The target is a DUF7668 domain-containing protein from Micrococcales.

Target sequence: MNVIRPPEGEEEGPIPLAWRPTLTAIVDSLVRRDPVVAQHLQDVERVSDAVRDQCVEALAAYGDIEFVRLPKSSWDSSVCQKWGDYWRCYIDLWTAQEGRSDLVLEVTARVTPNGFRFAVGSAYVP

Starting nanobody, numbered sequentially along the chain: QVQLVESGGGLVQAGGSLRLSCAASGSISSDAVMGWYRQAPGKQRELVAAIDGDGTTDYADSVKGRFTLSRDNAKNTVYLQMNSLKPEDTAVYYCNVLDYPDYWGQGTQVTVSS

Predicted complex (target, then binder):
Amino acid sequence: MNVIRPPEGEEEGPIPLAWRPTLTAIVDSLVRRDPVVAQHLQDVERVSDAVRDQCVEALAAYGDIEFVRLPKSSWDSSVCQKWGDYWRCYIDLWTAQEGRSDLVLEVTARVTPNGFRFAVGSAYVP
Amino acid sequence: QVQLVESGGGLVQAGGSLRLSCAASGSISSDAVMGWYRQAPGKQRELVAAIDGDGTTDYADSVKGRFTLSRDNAKNTVYLQMNSLKPEDTAVYYCNVLDYPDYWGQGTQVTVSS
């Protein structure tokens, strides 16, 4: 298996470059409140209505604050952690008014023969 | 839509070096992540190296330490320096943006003989 992934032996680290386009598109889809999250991305597991609603509600409940498409600066603080055969990504979400928020989006990444598959978990304040 | 043209491939003996170039026909965002992929006959296309606009790079384990990716934003060009080539590096090499690639060029053939 020959894919770009986090260094072996590292428990936590920055989000790999190869994952960033997909993670950005997931966040952008949630910010836009798309009825089907990341519908055109083949490397993202179908996001259930319950998961989508939880994430959108978390963004809406955060306050009188506008979340924005994920900026490059999010990668300076967002991390992934190894959990056995997969990684959990903790993506710092950003706002127009405050910059980086306290809200994170959790997405898992699993290795496949062709690369990676991503599953949206939840949005929350850690 | 940006068009990308790969060049620099060829036939080389094991242990040799090649430098691949990826020239863009249009403007590429300084925030775009660029990558080199390769595909050997009967195998799936795989991403082997990636670089962002700031020059940060990631490599697949099979090429780490042997391949070096660099970027010249002023020329809209990405370079892949391949050293210590092995027969298993034989493939057609393609470049693309990682941000929803819509189009693959013809690629450039790299053949490493024993």

Nothing here was measured: all structures and effects on binding are computational predictions.

The first round makes the mutations Asp58→Trp + Tyr100→Met in the binder. Asp58, in CDR2, rests against the target's Ile4 and Leu17 and hydrogen-bonds to the Leu17 backbone, while Tyr100, in CDR3, has no lasting contact. Together the mutations lower predicted affinity, so the starting design remains the running best. Trp58 keeps only the Ile4 contact, and Met100 finds no steady partner. The binder shifts, losing framework hydrogen bonds to the target's Asn2 and Asn114. Losing the Leu17 backbone bond may contribute, though neither mutation is isolated.

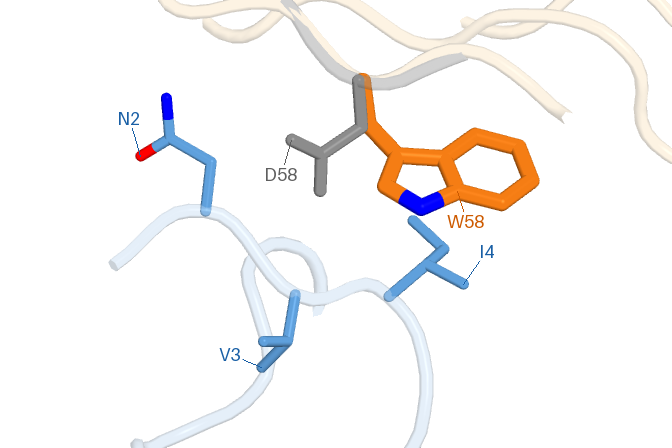
Asp58→Trp near the target's Asn2, Val3 and Ile4, with the old binder laid onto the new pose; old side chains are gray, new ones orange and target residues blue. Dashes in these pictures mark polar contacts in a single prediction; the text counts only contacts that most of the models share.

Round two tries Asp58→Leu alone, at the same contact with the target's Ile4 and Leu17. For this variant, we'd expect binding to be much weaker than the running best's. No reliable bound arrangement emerges. Leucine is close to aspartate in size but cannot accept a hydrogen bond, which suggests that the bond to the backbone matters more than a greasy contact.

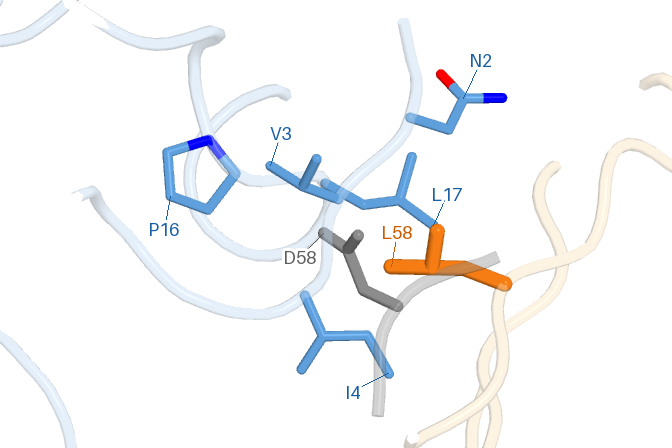
Asp58→Leu with the target's Asn2, Val3, Ile4, Pro16 and Leu17.

Round three makes Leu98→Asn in CDR3, where the leucine lies against Ala18 and Pro21 of a target helix. The result is likely a better binder, and it becomes the running best. Asn98 keeps the Pro21 contact and hydrogen-bonds to Thr22 and the Ala18 backbone, so its amide probably satisfies polar groups that leucine could only cover. Elsewhere, the binder's Val33 meets the target's Leu17, and its Arg45 forms a backbone-to-backbone hydrogen bond with Pro113, while framework bonds from Gln44 and Ser62 disappear.

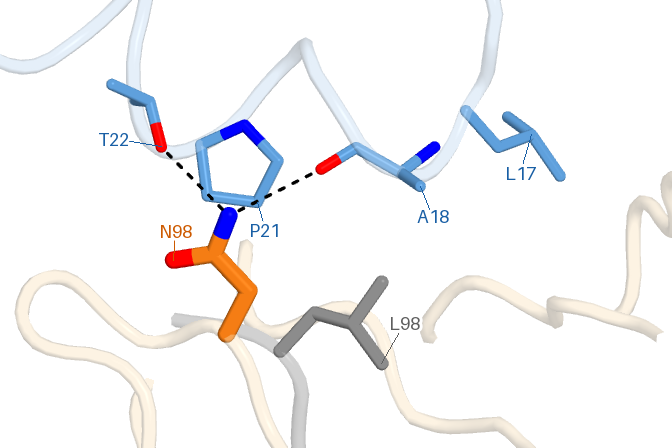
Leu98→Asn with the target's Leu17, Ala18, Pro21 and Thr22.

In round four, Val33→Tyr replaces a CDR1 side chain that sits against the target's Leu17 and Pro21. This sharply lowers predicted affinity, and the valine stays. The variant has no dependable placement on the target, plausibly because a space that suits valine cannot hold an aromatic ring.

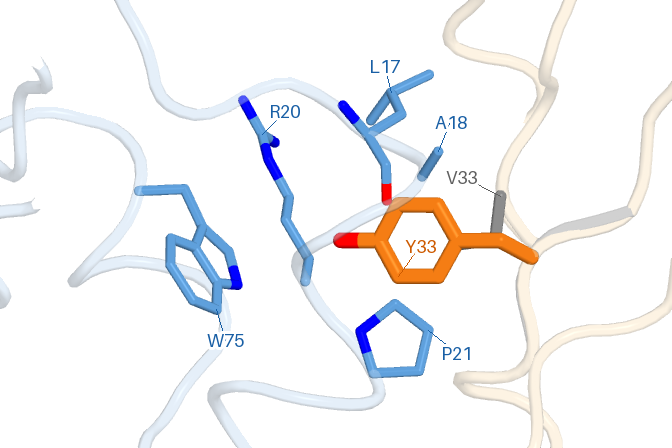
Val33→Tyr laid onto the earlier design's pose, with the target's Leu17, Ala18, Arg20, Pro21 and Trp75.

Round five combines Asp52→Tyr + Pro101→Phe. Asp52, in CDR2, leans on the target's Leu17, and Pro101, in CDR3, touches nothing consistently. We'd expect this pair to bind far more weakly than the running best, and neither mutation is kept. No convincing complex forms. Crowding near Leu17 is one possibility, but a change in the shape of CDR3 could also be responsible.

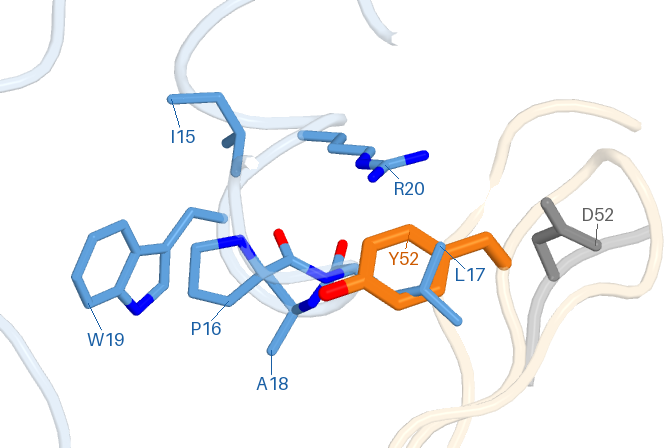
Asp52→Tyr laid onto the earlier design's pose, with the target's Ile15, Pro16, Leu17, Ala18, Trp19 and Arg20.

Round six tests Ser30→Tyr, at a CDR1 position that only grazes the target's Lys72. The variant is likely on par with the running best and is not adopted. Tyr30 makes no stable contact, so the ring is probably tolerated because it lies outside the interface. A salt bridge appears between the binder's Asp52 and the target's Lys72, without evident benefit.

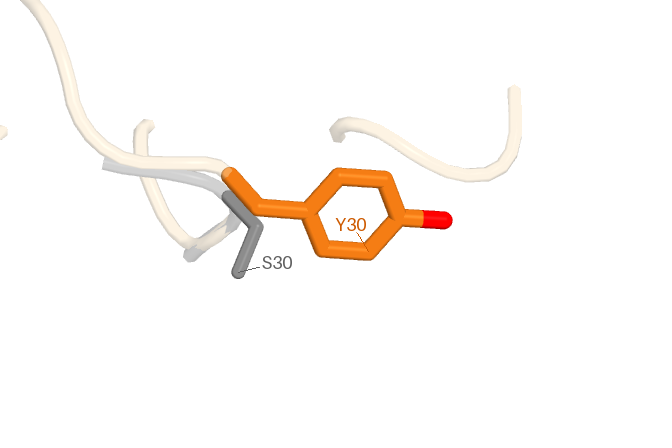
Ser30→Tyr, with no target residue close enough to be drawn.

Round seven makes Asn98→Asp, changing the residue that touches the target's Pro21 and hydrogen-bonds to Thr22 and the Ala18 backbone. The mutation greatly reduces predicted affinity, so Asn98 is retained. The complex can no longer be modeled with confidence. Aspartate has nearly the same shape as asparagine, but it cannot donate a hydrogen bond to a backbone carbonyl, and its charge is probably costly to bury against the helix.

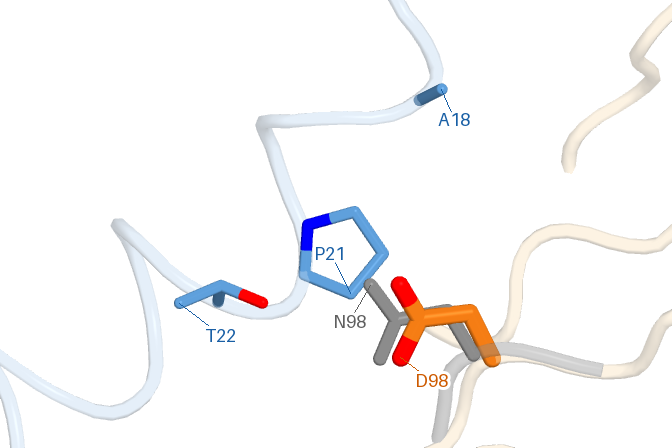
Asn98→Asp with the target's Ala18, Pro21 and Thr22.

Round eight pairs Pro101→Gly + Asp102→Asn in CDR3. Pro101 has no regular partner, and Asp102 sits near another negative charge, the target's Asp43. For this variant, we'd expect stronger binding, and it takes over as the running best. Asn102 hydrogen-bonds to Asp43, and Gly101 brushes the target's Leu41. The binder's Tyr100 trades contacts with Ala25 and Leu41 for Pro21 and Thr24. Its Asp52 gains a salt bridge to Lys72, while its Asp31 loses one to Arg69. Turning a repulsion into a hydrogen bond is an attractive explanation, though glycine's flexibility may also help the loop settle.

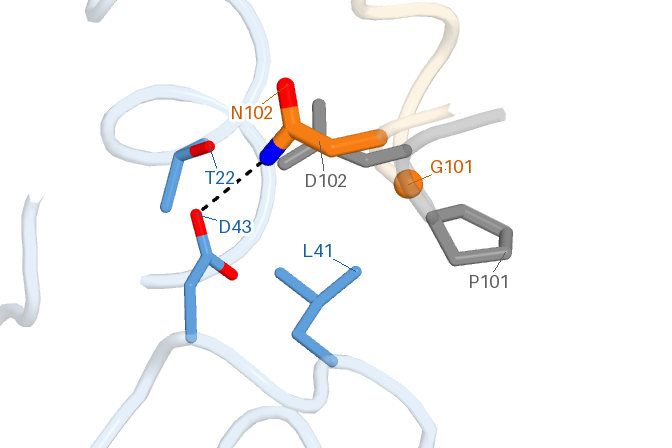
Asp102→Asn and Pro101→Gly with the target's Thr22, Leu41 and Asp43.

Round nine introduces Asp54→Phe + Asp58→Phe in CDR2. Asp54 forms a salt bridge with the target's Lys72, and Asp58 touches Leu17 and bonds to its backbone. This is likely a much poorer binder than the running best, so both aspartates stay. The nanobody sits differently, with Phe54 against Lys72 and Phe58 against Val3 and Leu17. The new nonpolar contacts apparently cannot repay the lost salt bridge and hydrogen bond, though the cost of each is unknown.

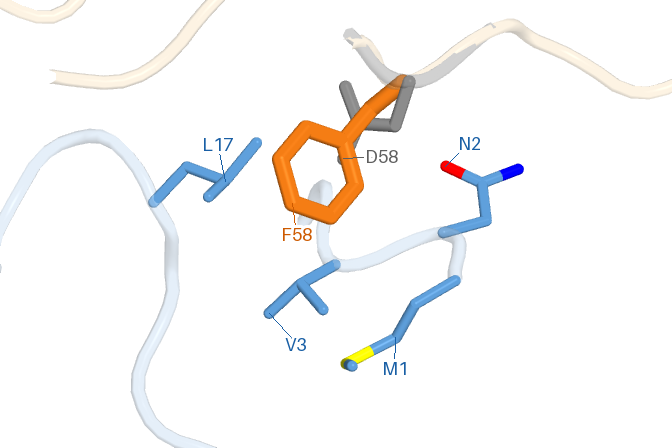
Asp58→Phe with the target's Met1, Asn2, Val3 and Leu17, the old binder laid onto the new pose.

Round ten tries Asp58→Tyr by itself, again replacing the partner of the target's Leu17 backbone. Predicted affinity falls steeply, and the running best is unchanged. Tyr58 touches the target's Val3 and Leu17 but makes no backbone bond. The binder shifts, and although its Asp31 regains the salt bridge to Arg69, its Val33, Arg45 and Leu47 lose contacts. Every replacement tried at position 58 lacks aspartate's compact hydrogen-bond acceptor, which may help hold the whole interface in register.

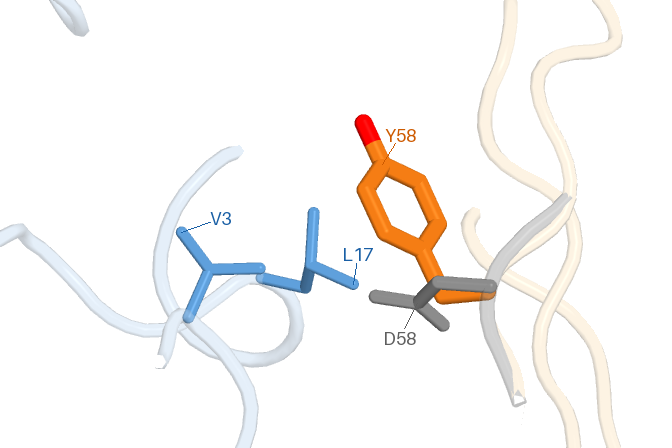
Asp58→Tyr with the target's Val3 and Leu17, the old binder laid onto the new pose.

Round eleven combines Asp31→Asn + Asn98→His. Asp31, in CDR1, lightly touches the target's Pro21 and Arg69, while Asn98 bonds to Ala18 and Thr22. We'd expect binding to be far weaker than the running best's, and the pair is dropped. Asn31 makes only glancing contacts, and His98 rests on Pro21 without hydrogen bonds. The binder moves, and its Asn102 loses the bond to the target's Asp43. Histidine probably has the wrong size and geometry to stand in for the amide, although removing Asp31's charge may contribute.

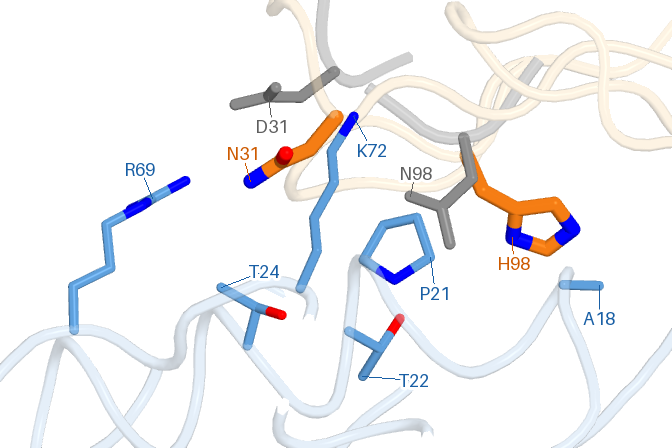
Asn98→His and Asp31→Asn with the target's Ala18, Pro21, Thr22, Thr24, Arg69 and Lys72.

Round twelve makes Val33→Ile + Tyr100→Glu. Val33 touches the target's Leu17 and Pro21, and Tyr100 lies against Pro21, Thr24 and Arg69, hydrogen-bonding to the arginine. The variant is likely a better binder and becomes the running best. Ile33 keeps valine's partners, while Glu100 contacts Pro21 and Ala25 and forms a salt bridge with Arg69. The bridge from the binder's Asp52 to Lys72 is lost. Charge pairing with Arg69 may explain the gain, as may a snugger fit from isoleucine, which adds far less bulk than tyrosine did at position 33.

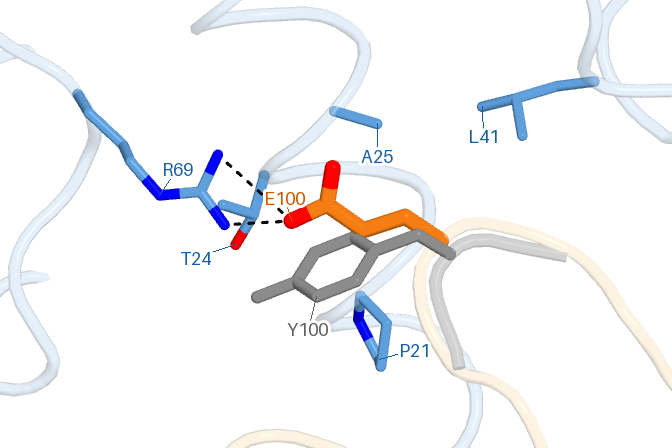
Tyr100→Glu with the target's Pro21, Thr24, Ala25, Leu41 and Arg69.

In round thirteen, Thr56→Val + Thr57→Val alters neighboring CDR2 residues that only skim the target's Leu17. This leaves predicted affinity about unchanged, and the threonines stay. The valines touch Leu17 just as lightly, suggesting that swapping hydroxyl for methyl matters little at the rim of the interface.

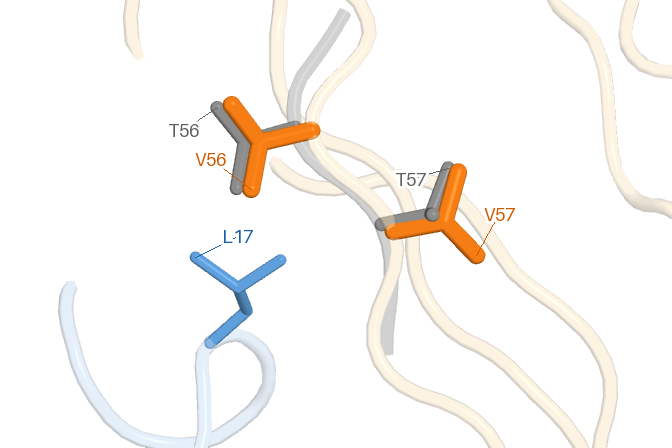
Thr56→Val and Thr57→Val with the target's Leu17.

Round fourteen tests Asp52→Phe, at a residue now in only faint contact with the target's Leu17. For this variant, we'd expect much weaker binding than the running best's, so Asp52 remains. No trustworthy complex emerges, as in round five, but here position 52 alone is responsible. Its slight contact does not explain so large an effect; a ring may not fit, or the aspartate may support the shape of CDR2.

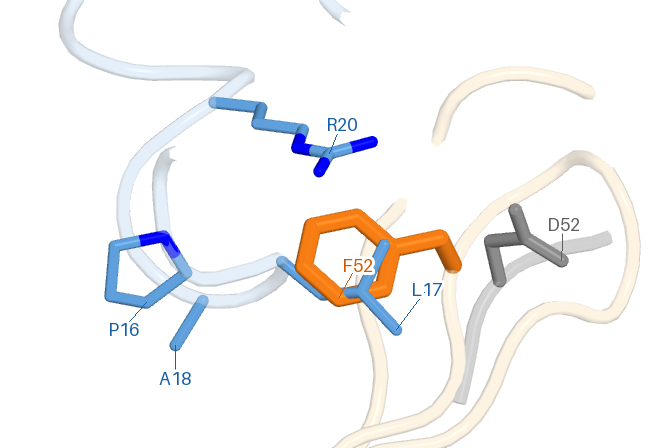
Asp52→Phe laid onto the earlier design's pose, with the target's Pro16, Leu17, Ala18 and Arg20.

Round fifteen makes Asn98→Gly + Asn102→Asp. Asn98 hydrogen-bonds to the target's Ala18 backbone and Thr22, and Asn102 to its Asp43. The result is likely a poorer binder than the running best and is set aside. Gly98 merely brushes Pro21, and Asp102 again puts a negative charge beside Asp43. The binder's Gln44 also loses contact with Val111 and Thr112, and its Glu100 with Pro21. Both the missing hydrogen bonds and the restored repulsion probably hurt, in unknown proportion.

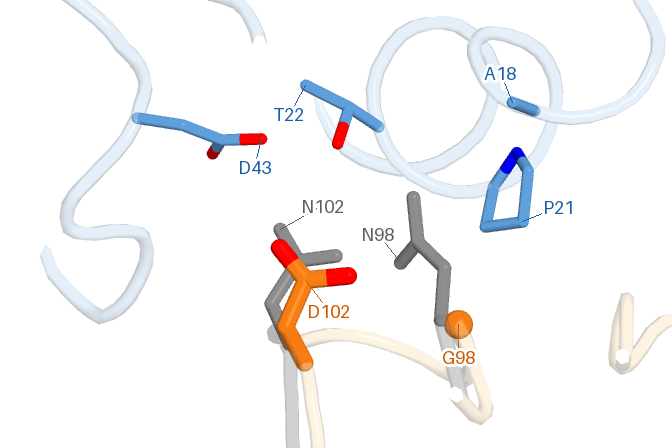
Asn98→Gly and Asn102→Asp with the target's Ala18, Pro21, Thr22 and Asp43.

Round sixteen introduces Glu100→Lys + Gly101→Lys. Glu100 touches the target's Pro21 and Ala25 and pairs with Arg69, while Gly101 grazes Leu41. The mutations lower predicted affinity substantially and are not kept. The variant finds no reliable position on the target. Lys100 would put a positive charge beside Arg69, and Lys101 could crowd or restrict the loop, so either may be at fault.

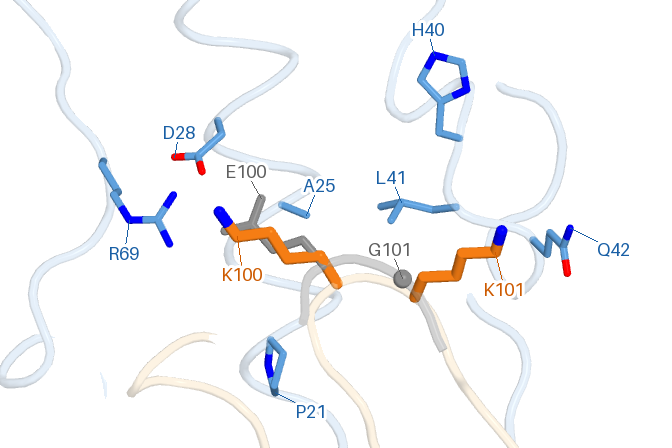
Glu100→Lys and Gly101→Lys with the target's Pro21, Ala25, Asp28, His40, Leu41, Gln42 and Arg69.

The best design overall comes from round twelve and carries Val33→Ile + Leu98→Asn + Tyr100→Glu + Pro101→Gly + Asp102→Asn. It is predicted to bind far better than the starting nanobody, and its interface is modeled with confidence.

Final sequence: QVQLVESGGGLVQAGGSLRLSCAASGSISSDAIMGWYRQAPGKQRELVAAIDGDGTTDYADSVKGRFTLSRDNAKNTVYLQMNSLKPEDTAVYYCNVNDEGNYWGQGTQVTVSS

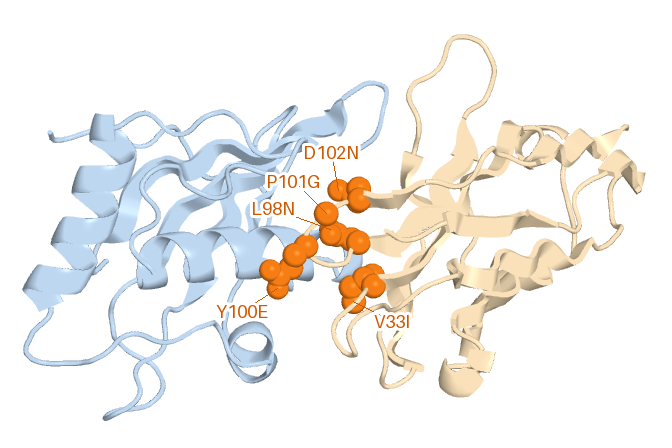
The final complex, with the target in pale blue, the binder in pale orange and the side chains that differ from the start as orange spheres.

For this target, the predictions favor compact, well-placed polar side chains around the helical stretch from Leu17 to Ala25. The best-supported choices in the binder are Asp58, bonded to the target's Leu17 backbone, and the neutral amide of Asn98, bonded to the Ala18 backbone and Thr22. Position 33 suits a modest branched hydrocarbon, valine or isoleucine, against Leu17 and Pro21.

Around this core, the favored design matches the target's charges: Asp54 faces Lys72, Glu100 faces Arg69, and a neutral Asn102, following Gly101, faces Asp43. These choices were only tested alongside other mutations, so their individual worth is less certain. The binder's framework completes the interface, with Tyr37, Gln44, Arg45 and Leu47 lying along the target's Val111 to Phe116 segment, though none was varied.

The predictions argue against aromatic rings at binder positions 33, 52 and 58, leucine at 58, an acid at 98, and probably like charges opposite the target's Arg69 or Asp43. Binder positions 30, 56 and 57 tolerate the mutations tried but show no predicted gain from them.